# Redesigning a minibinder for plant Mediator subunit 9

The target is Mediator of RNA polymerase II transcription subunit 9, from Mesangiospermae.

Target sequence: MVLLFVFFLLYQLVTRLGDAIATGTRDQAFDALVEELTSQFARSQQLLNSISGTLSSKSVTVEGQMQSLEETRQLLDQRKDLIAKYKSSVEDLLKGDPTR

Starting binder: NDEEEEGEGTEELLETIEILIFALKVAQQYVNQAIVMYIRARDNGDEDDDDVKEEISSNISIAKSLLSFIIPTVS

Co-folded model of the target and the binder:
């Protein structure tokens, strides 16, 4: 709910940044947009860190935490690979036309 | 033991949160790189260079793709 709104706002702000750069928007408008983006990334990171800290404090067993952390690291590696493949697929679509 | 403990659900949620933290950090890195490249190009007078504009646009597109991945994960 709150997370969805925050990430959607980030997406919209990054889109505006891209448009501002492409059109050569005035320096004042560009600077304001950069400041807002930096603030919103920081707020989103603080929110996720707070949620993670709350969840971690509920997990009291050291052995359970070590196992969960190792599994999480492996999942993060898999997600990193998926993100890289997605990036490559997007670059192929931008370069190549399906009607080629 | 106790059916009242829901530690397994907490671990899954923690894993999801850490994936989102990582994806957000990577997205911010691409955004920051695009900003730095634009500011540097503007200072050098290179902001109209097609190669510079293309590289900036690529970083923005990657950041947007990562953010769009995050949105479905949190909903």
């Amino acid at each position: 709910m709150v997370l969805l709104f925050v990430f959607f706002l980030l997406y919209q702000l990054v889109t505006r940044l891209g448009d501002a750069i492409a059109t050569g928007t005035r320096d004042q408008a560009f600077d304001a947009l950069v400041e807002e983006l930096t603030s919103q990334f920081a707020r989103s990171q603080q929110l996720l860190n707070s949620i993670s800290g709350t969840l971690s404090s509920k997990s009291v067993t050291v052995e359970g935490q070590m196992q969960s952390l190792e599994e999480t690291r492996q999942l993060l590696d898999q997600r990193k690979d998926l993100i890289a493949k997605y990036k490559s697929s997007v670059e192929d679509l931008l370069k190549g036309d399906p009607t080629r | 033991n106790d059916e009242e403990e829901e530690g397994e659900g907490t671990e899954e949620l923690l894993e999801t949160i850490e994936i989102l933290i990582f994806a957000l950090k990577v997205a911010q890195q691409y955004v920051n790189q695009a900003i730095v490249m634009y500011i540097r190009a503007r200072d050098n007078g290179d902001e109209d260079d097609d190669d510079v504009k293309e590289e900036i646009s690529s970083n923005i597109s990657i950041a947007k793709s990562l953010l769009s991945f995050i949105i479905p994960t949190v909903s």

All structures and effects on binding described here are computed predictions, not measurements.

## Threonine in place of Ile17, glutamate in place of Gln28

On the binder's first helix, Ile17 lies against target Leu48, Ile51 and Ser52, while Gln28 rests on target Phe41. What happens when one becomes polar and the other charged?

Computed binding hardly changes, so the starting design remains the current lead. Both new side chains keep the same partners, probably because each resembles the old one in shape.

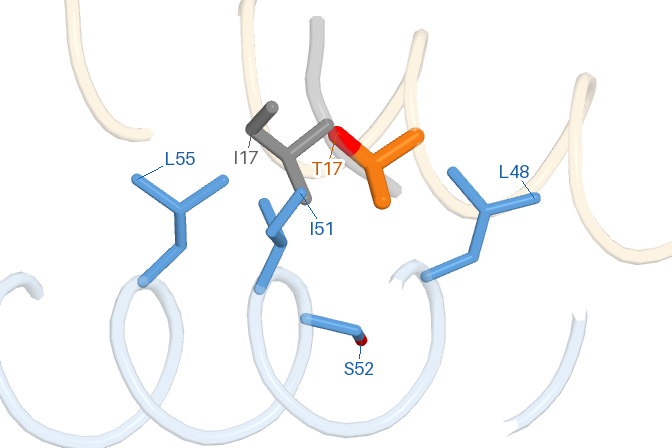
Threonine (new, orange) in place of binder Ile17 (old, gray), with target Leu48, Ile51, Ser52 and Leu55 in blue. Throughout, dashed lines are the polar contacts of just the one model drawn; only those that persist from model to model count as bonds in the text.

## Leucine in place of Lys64, tyrosine in place of Ile70

On the binder's second helix, Lys64 touches target Tyr11 and Val14 and hydrogen-bonds to Thr15. Binder Ile70 meets target Phe7. How do a nonpolar chain and an aromatic ring compare?

The variant scores level with the lead and is set aside. Leucine keeps target Tyr11 and Val14 but loses Thr15, and tyrosine only grazes Phe7. The lysine's hydrogen bond appears dispensable.

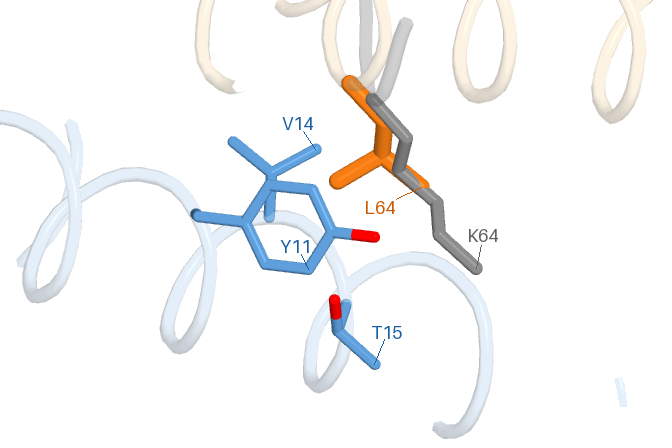
Leucine in place of binder Lys64, overlaid near target Tyr11, Val14 and Thr15.

## Methionine in place of Ile17, leucine in place of Ile19

Binder Ile17 touches target Leu48, Ile51 and Ser52, whereas binder Ile19 has no steady partner. Does reshaping these hydrophobic side chains matter?

The pair is predicted to be tolerated, without displacing the lead. The binder shifts, and methionine meets target Leu3 and Ile51, its flexibility perhaps allowing another fit.

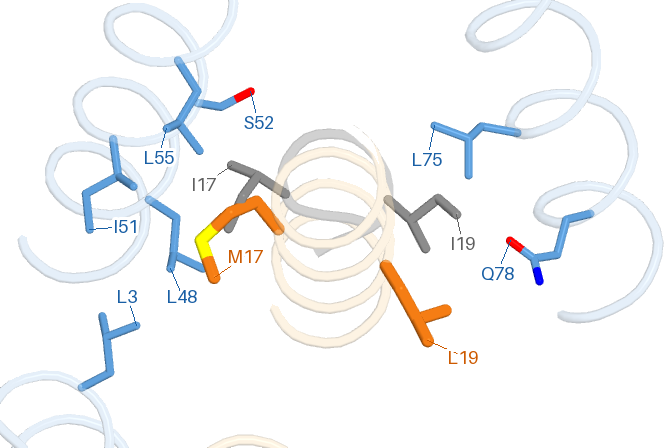
Methionine and leucine in place of binder Ile17 and Ile19, with target residues including Leu3, Leu48, Ile51 and Ser52.

## Alanine in place of both Ile17 and Ser75

This step trims binder Ile17, which covers target Leu48, Ile51 and Ser52, and the binder's terminal Ser75, which touches target Leu4. What do methyl groups do here?

The result is expected to be a weaker binder and is dropped. The pose moves, and the alanines merely brush target Ser52 and Leu4. Lost bulk at position 17 is the likelier cause, though the mutations are not tested apart.

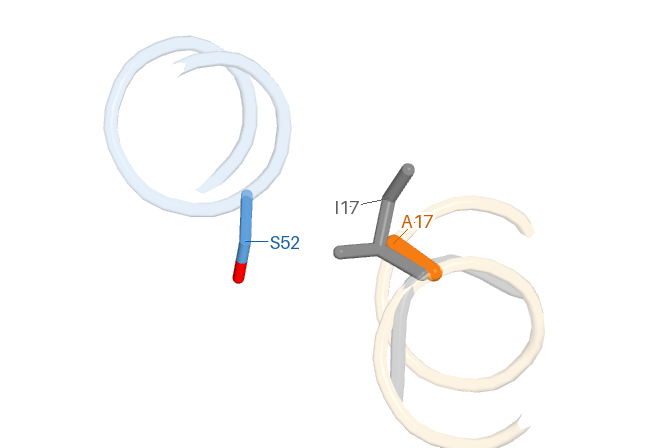
Alanine in place of binder Ile17, overlaid beside target Ser52.

## Serine in place of Glu11, phenylalanine in place of Ser75

Binder Glu11 makes no lasting contact, and binder Ser75 sits against target Leu4. What follows from removing a charge and ending the chain with a ring?

Computed binding holds steady, and the lead stays. Phenylalanine still meets target Leu4. Binder Val74 loses its contacts while Leu20 and Leu67 reach target Phe7, so gains and losses may cancel.

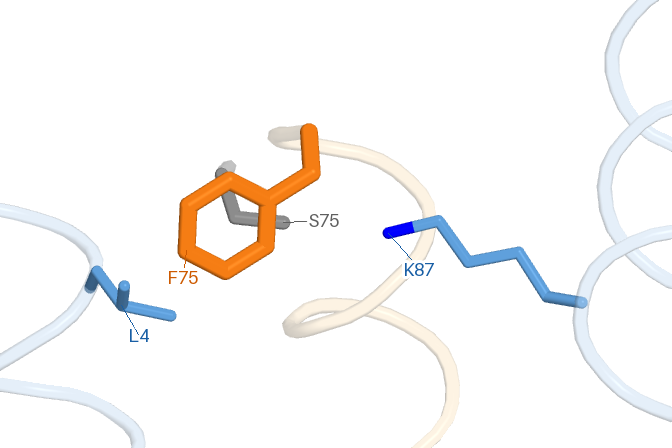
Phenylalanine in place of binder Ser75, overlaid with target Leu4 and Lys87.

## Glutamine in place of Phe22, tryptophan in place of Val74

Binder Phe22 has no steady partner, but Val74, late in the second helix, touches target Leu3, Leu4 and Phe7. How does removing one ring and adding another play out?

It is expected neither to help nor to hurt, and is not kept. In a shifted pose, tryptophan touches only target Leu3 and Leu4. Extra bulk seems to buy little at this end.

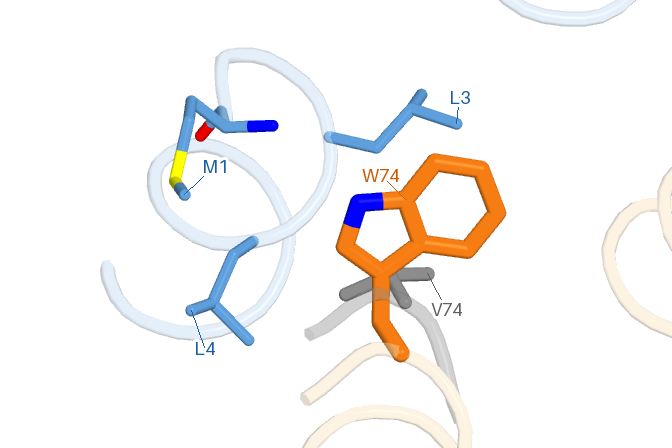
Tryptophan in place of binder Val74, overlaid near target Met1, Leu3 and Leu4.

## Leucine in place of Glu11, tyrosine in place of Leu24

Binder Leu24 nestles among target Phe7, Phe41, Ser44 and Gln45, while binder Glu11 lacks a regular contact. How does the design respond?

It scores below the lead and is discarded. Tyrosine adds target Leu10 and Leu48 and hydrogen-bonds to the Phe41 backbone. Yet the pose shifts, parting binder Ile17 from target Leu48 and binder Lys25 from target Gln45. The ring may fit only at its neighbors' expense.

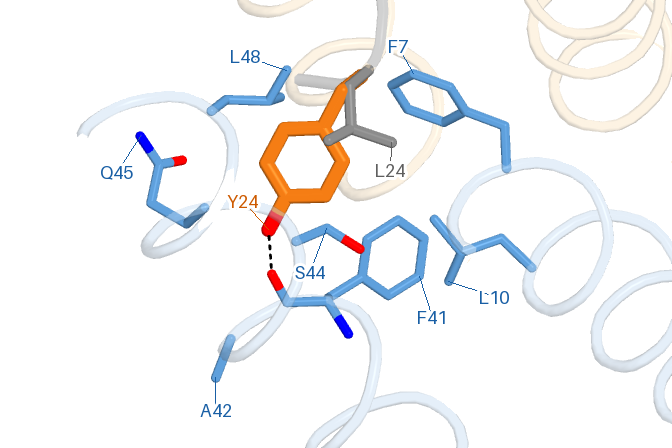
Tyrosine in place of binder Leu24, overlaid among target residues including Phe7, Leu10, Phe41 and Leu48.

## Asparagine in place of Tyr38, lysine in place of Ile62

Binder Tyr38 leans on target Ile21 and Phe30, and binder Ile62 has no stable contact. What comes of making both more polar?

The mutations are predicted to be tolerated, leaving the lead as it is. The binder shifts, but asparagine reaches the same target residues, suggesting that a ring is not essential there.

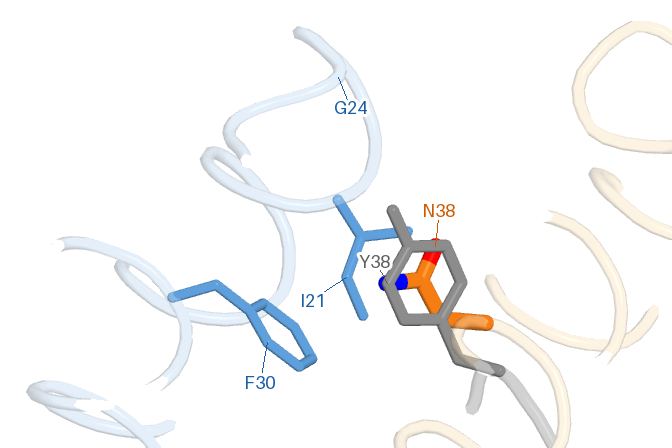
Asparagine in place of binder Tyr38, with target Ile21, Gly24 and Phe30.

## Glutamate in place of Ile60, lysine in place of Leu67

Binder Ile60 covers target Leu17 and Gly18, and binder Leu67 covers target Leu10, Tyr11 and Val14. What do charges do along this face of the second helix?

Computed binding goes down sharply, and the variant is dropped. It has no reliably predicted placement. Burying charges against a largely nonpolar surface is probably costly, although either mutation could be responsible.

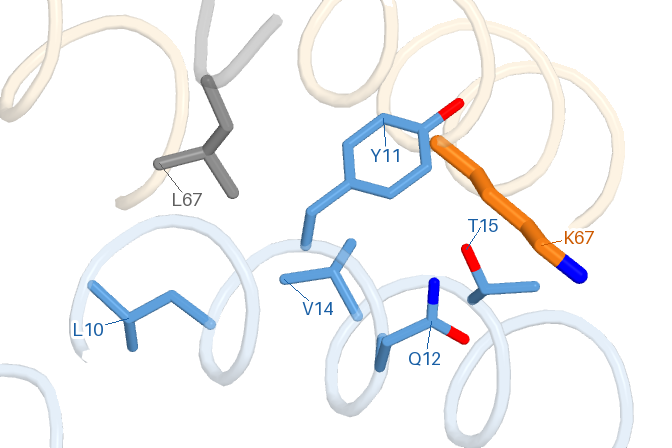
Lysine in place of binder Leu67, laid onto the earlier pose near target Leu10, Tyr11 and Val14.

## Alanine in place of Phe22, glutamine in place of Lys25

Binder Lys25 lies against target Gln45, while binder Phe22 makes no consistent contact. Does losing the charge and the ring register?

The variant scores alongside the lead, which stays. Glutamine only skims target Gln45, so that contact probably contributes little.

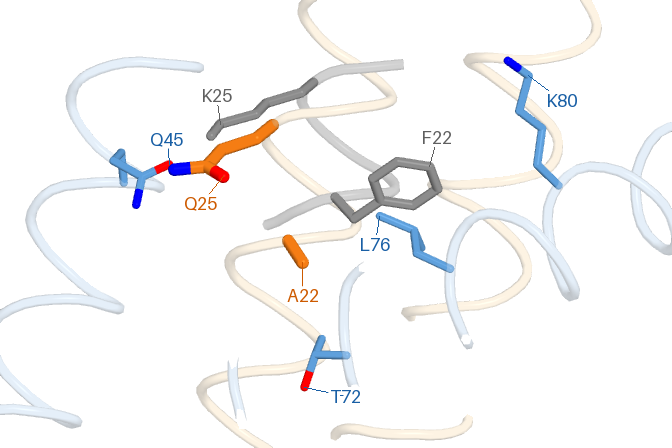
Glutamine and alanine in place of binder Lys25 and Phe22, with target Gln45, Thr72, Leu76 and Lys80.

## Isoleucine in place of Leu14, leucine in place of Glu18

Binder Leu14 touches target Ser52 and Leu55, and binder Glu18 just reaches that serine. What does a greasier first helix bring?

No real change in binding is predicted, and neither mutation is kept. Isoleucine retains only target Leu55, and the new leucine hardly touches Ser52, so it presumably buries little surface.

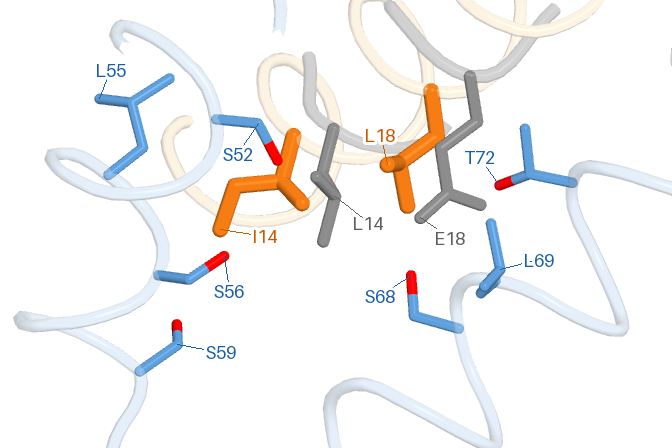
Isoleucine and leucine in place of binder Leu14 and Glu18, with target residues including Ser52, Leu55 and Ser56.

## Glutamine in place of Glu11, tryptophan in place of Ile35

Binder Ile35 sits against target Leu17 and Val34, whereas binder Glu11 has no fixed partner. How do a large ring and a neutral amide fare?

They are predicted to be severely damaging and are rejected. Tryptophan keeps target Val34 but trades Leu17 for Phe30, and glutamine touches target Ser68. The contacts alone do not explain so large a drop, but tryptophan may be too bulky for this site.

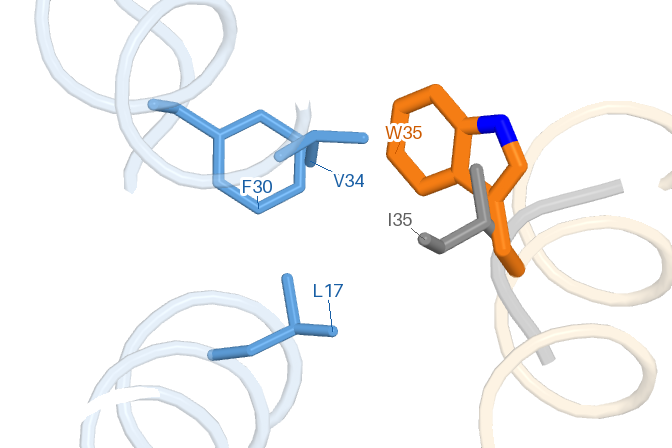
Tryptophan in place of binder Ile35, with target Leu17, Phe30 and Val34.

## Isoleucine in place of Leu13, glutamine in place of Ile71

Binder Leu13 meets target Leu55, and binder Ile71 rests on target Leu4, Phe7 and Phe8. What if the first changes shape and the second turns polar?

Computed binding stays about the same, as does the choice of lead. Isoleucine keeps target Leu55, while glutamine holds no steady contact. This end of the second helix again looks forgiving.

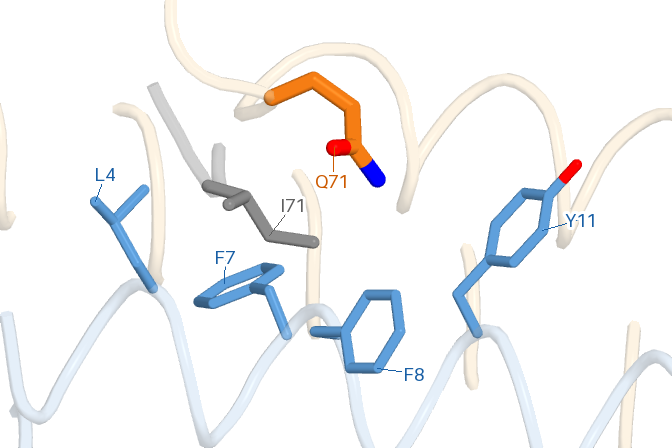
Glutamine in place of binder Ile71, with target Leu4, Phe7, Phe8 and Tyr11.

## Alanine in place of Leu13, glutamine in place of Tyr30

Binder Leu13 touches target Leu55, and binder Tyr30 has no regular partner. What is the effect of shrinking both?

This variant scores above the starting design and becomes the current lead, carrying both mutations forward. Alanine still touches target Leu55, binder Leu14 loses that contact, and binder Thr10 gains target Ser59. A smaller residue may let the helix settle differently, but the glutamine could also contribute.

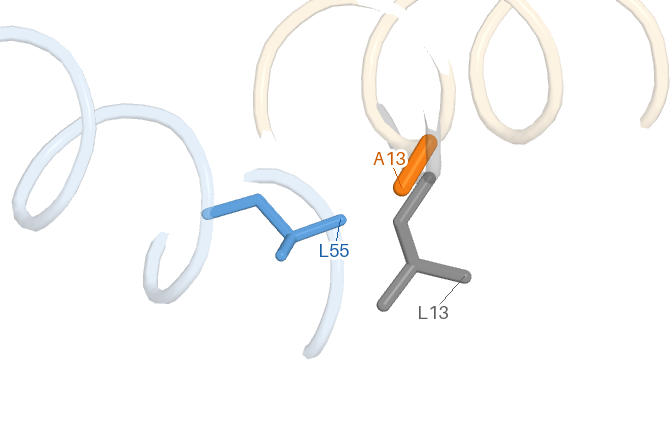
Alanine in place of binder Leu13, beside target Leu55.

## Leucine in place of Gln28, arginine in place of Lys53

In the new lead, binder Gln28 rests on target Phe41, and binder Lys53 grazes target Ala22. How do a nonpolar side chain and a different positive group perform?

They are expected to hurt greatly and are not kept. No dependable pose emerges, so contacts cannot explain the result. Since glutamate is tolerated at position 28, that site may prefer a polar residue, though arginine cannot be cleared of blame.

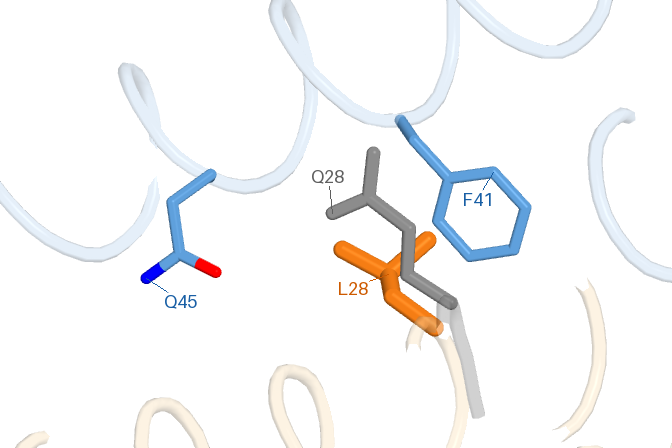
Leucine in place of binder Gln28, laid onto the earlier pose with target Phe41 and Gln45.

## Threonine in place of both Leu14 and Ile60

Binder Leu14 now touches target Ser52, and binder Ile60 spans target Val14, Leu17 and Gly18. Can a small, branched, polar residue stand in for each?

Computed binding goes down, so the lead holds. Thr14 on the binder only brushes target Leu55, and Thr60 scarcely reaches the isoleucine's partners. Binder Lys53 gains a hydrogen bond to the backbone of target Ala22, but looser hydrophobic packing likely outweighs it.

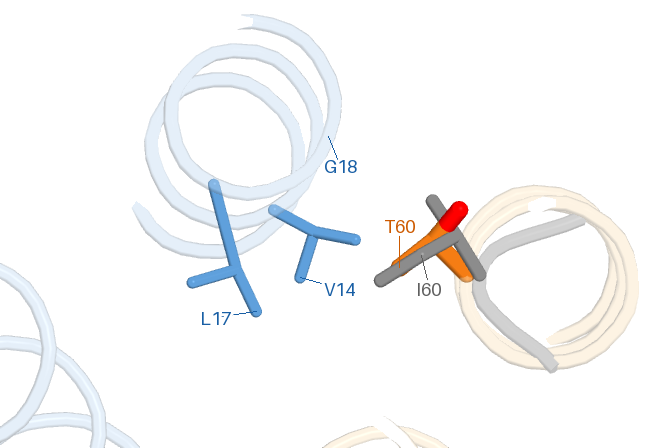
Threonine in place of binder Ile60, with target Val14, Leu17 and Gly18.

## Phenylalanine in place of Tyr38, valine in place of Arg42

Binder Tyr38 touches target Ile21 and Phe30, and binder Arg42 forms a salt bridge with target Asp27. What happens without the hydroxyl and the charge?

The pair is predicted to be advantageous and joins the current lead. Phenylalanine keeps the old partners and adds the target loop residues Gly24, Thr25 and Arg26, while valine also meets Arg26. Close packing on this loop may be worth more than the salt bridge, though neither mutation can be credited alone.

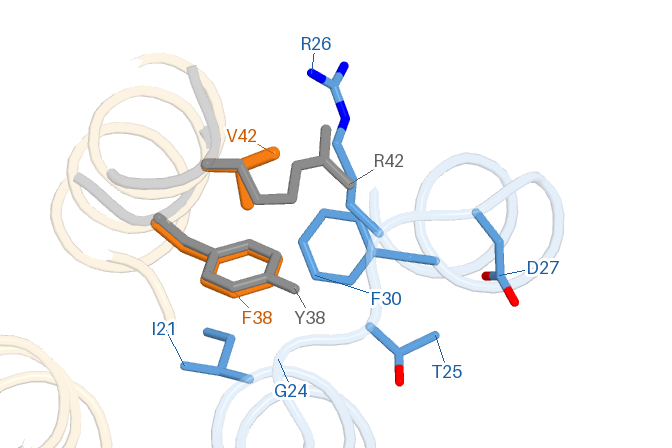
Phenylalanine and valine in place of binder Tyr38 and Arg42, with target Ile21, Gly24 through Asp27, and Phe30.

## Serine in place of Leu24, phenylalanine in place of Ile70

Binder Leu24 contacts target Phe7, Phe41, Ser44, Gln45 and Leu48, and binder Ile70 shares that Phe7. What results from shrinking one and enlarging the other?

The variant is expected to be a much weaker binder and is dropped. Serine offers only a hydrogen bond to target Gln45, and phenylalanine skims target Leu4 and Phe7. Because tyrosine is tolerated at position 70, the space vacated by leucine is the likelier cause.

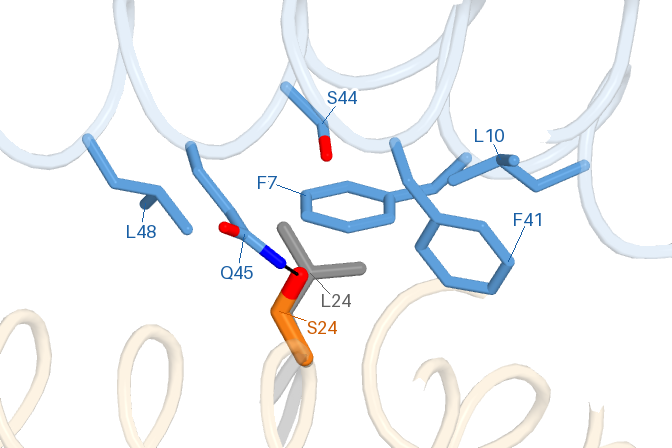
Serine in place of binder Leu24, with target residues including Phe7, Phe41, Gln45 and Leu48.

## What this target wants from a binder

The best design has alanine in place of Leu13, glutamine in place of Tyr30, phenylalanine in place of Tyr38 and valine in place of Arg42. Its computed binding is far above that of the starting design.

Final binder: NDEEEEGEGTEEALETIEILIFALKVAQQQVNQAIVMFIRAVDNGDEDDDDVKEEISSNISIAKSLLSFIIPTVS

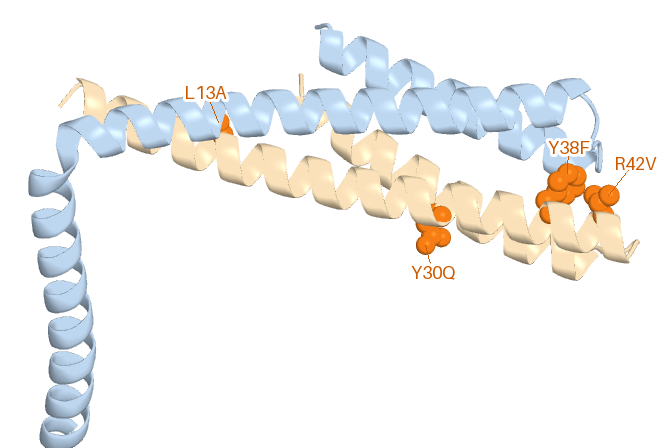
The final complex, with the target pale blue, the binder pale orange and the side chains changed from the start as orange spheres.

The predictions favor medium-sized aliphatic side chains along both binder helices. Leu24 faces target Phe7 and Phe41, Ile35 faces target Leu17 and Val34, and Ile60 and Leu67 line the target helix around its Val14. Binder position 17 accepts isoleucine, threonine or methionine. Near the target's loop, the favored binder pair is Phe38 with Val42, and elsewhere small Ala13 is favored together with polar Gln30. Binder positions 25, 64, 70, 71, 74 and 75 appear permissive.

Because the mutations come in pairs, rules for single positions remain inferences. The predictions argue against charged residues at binder positions 60 and 67, threonines at 14 and 60, alanine at 17, tryptophan at 35, and either tyrosine or serine at 24. More tentatively, they favor keeping position 28 polar.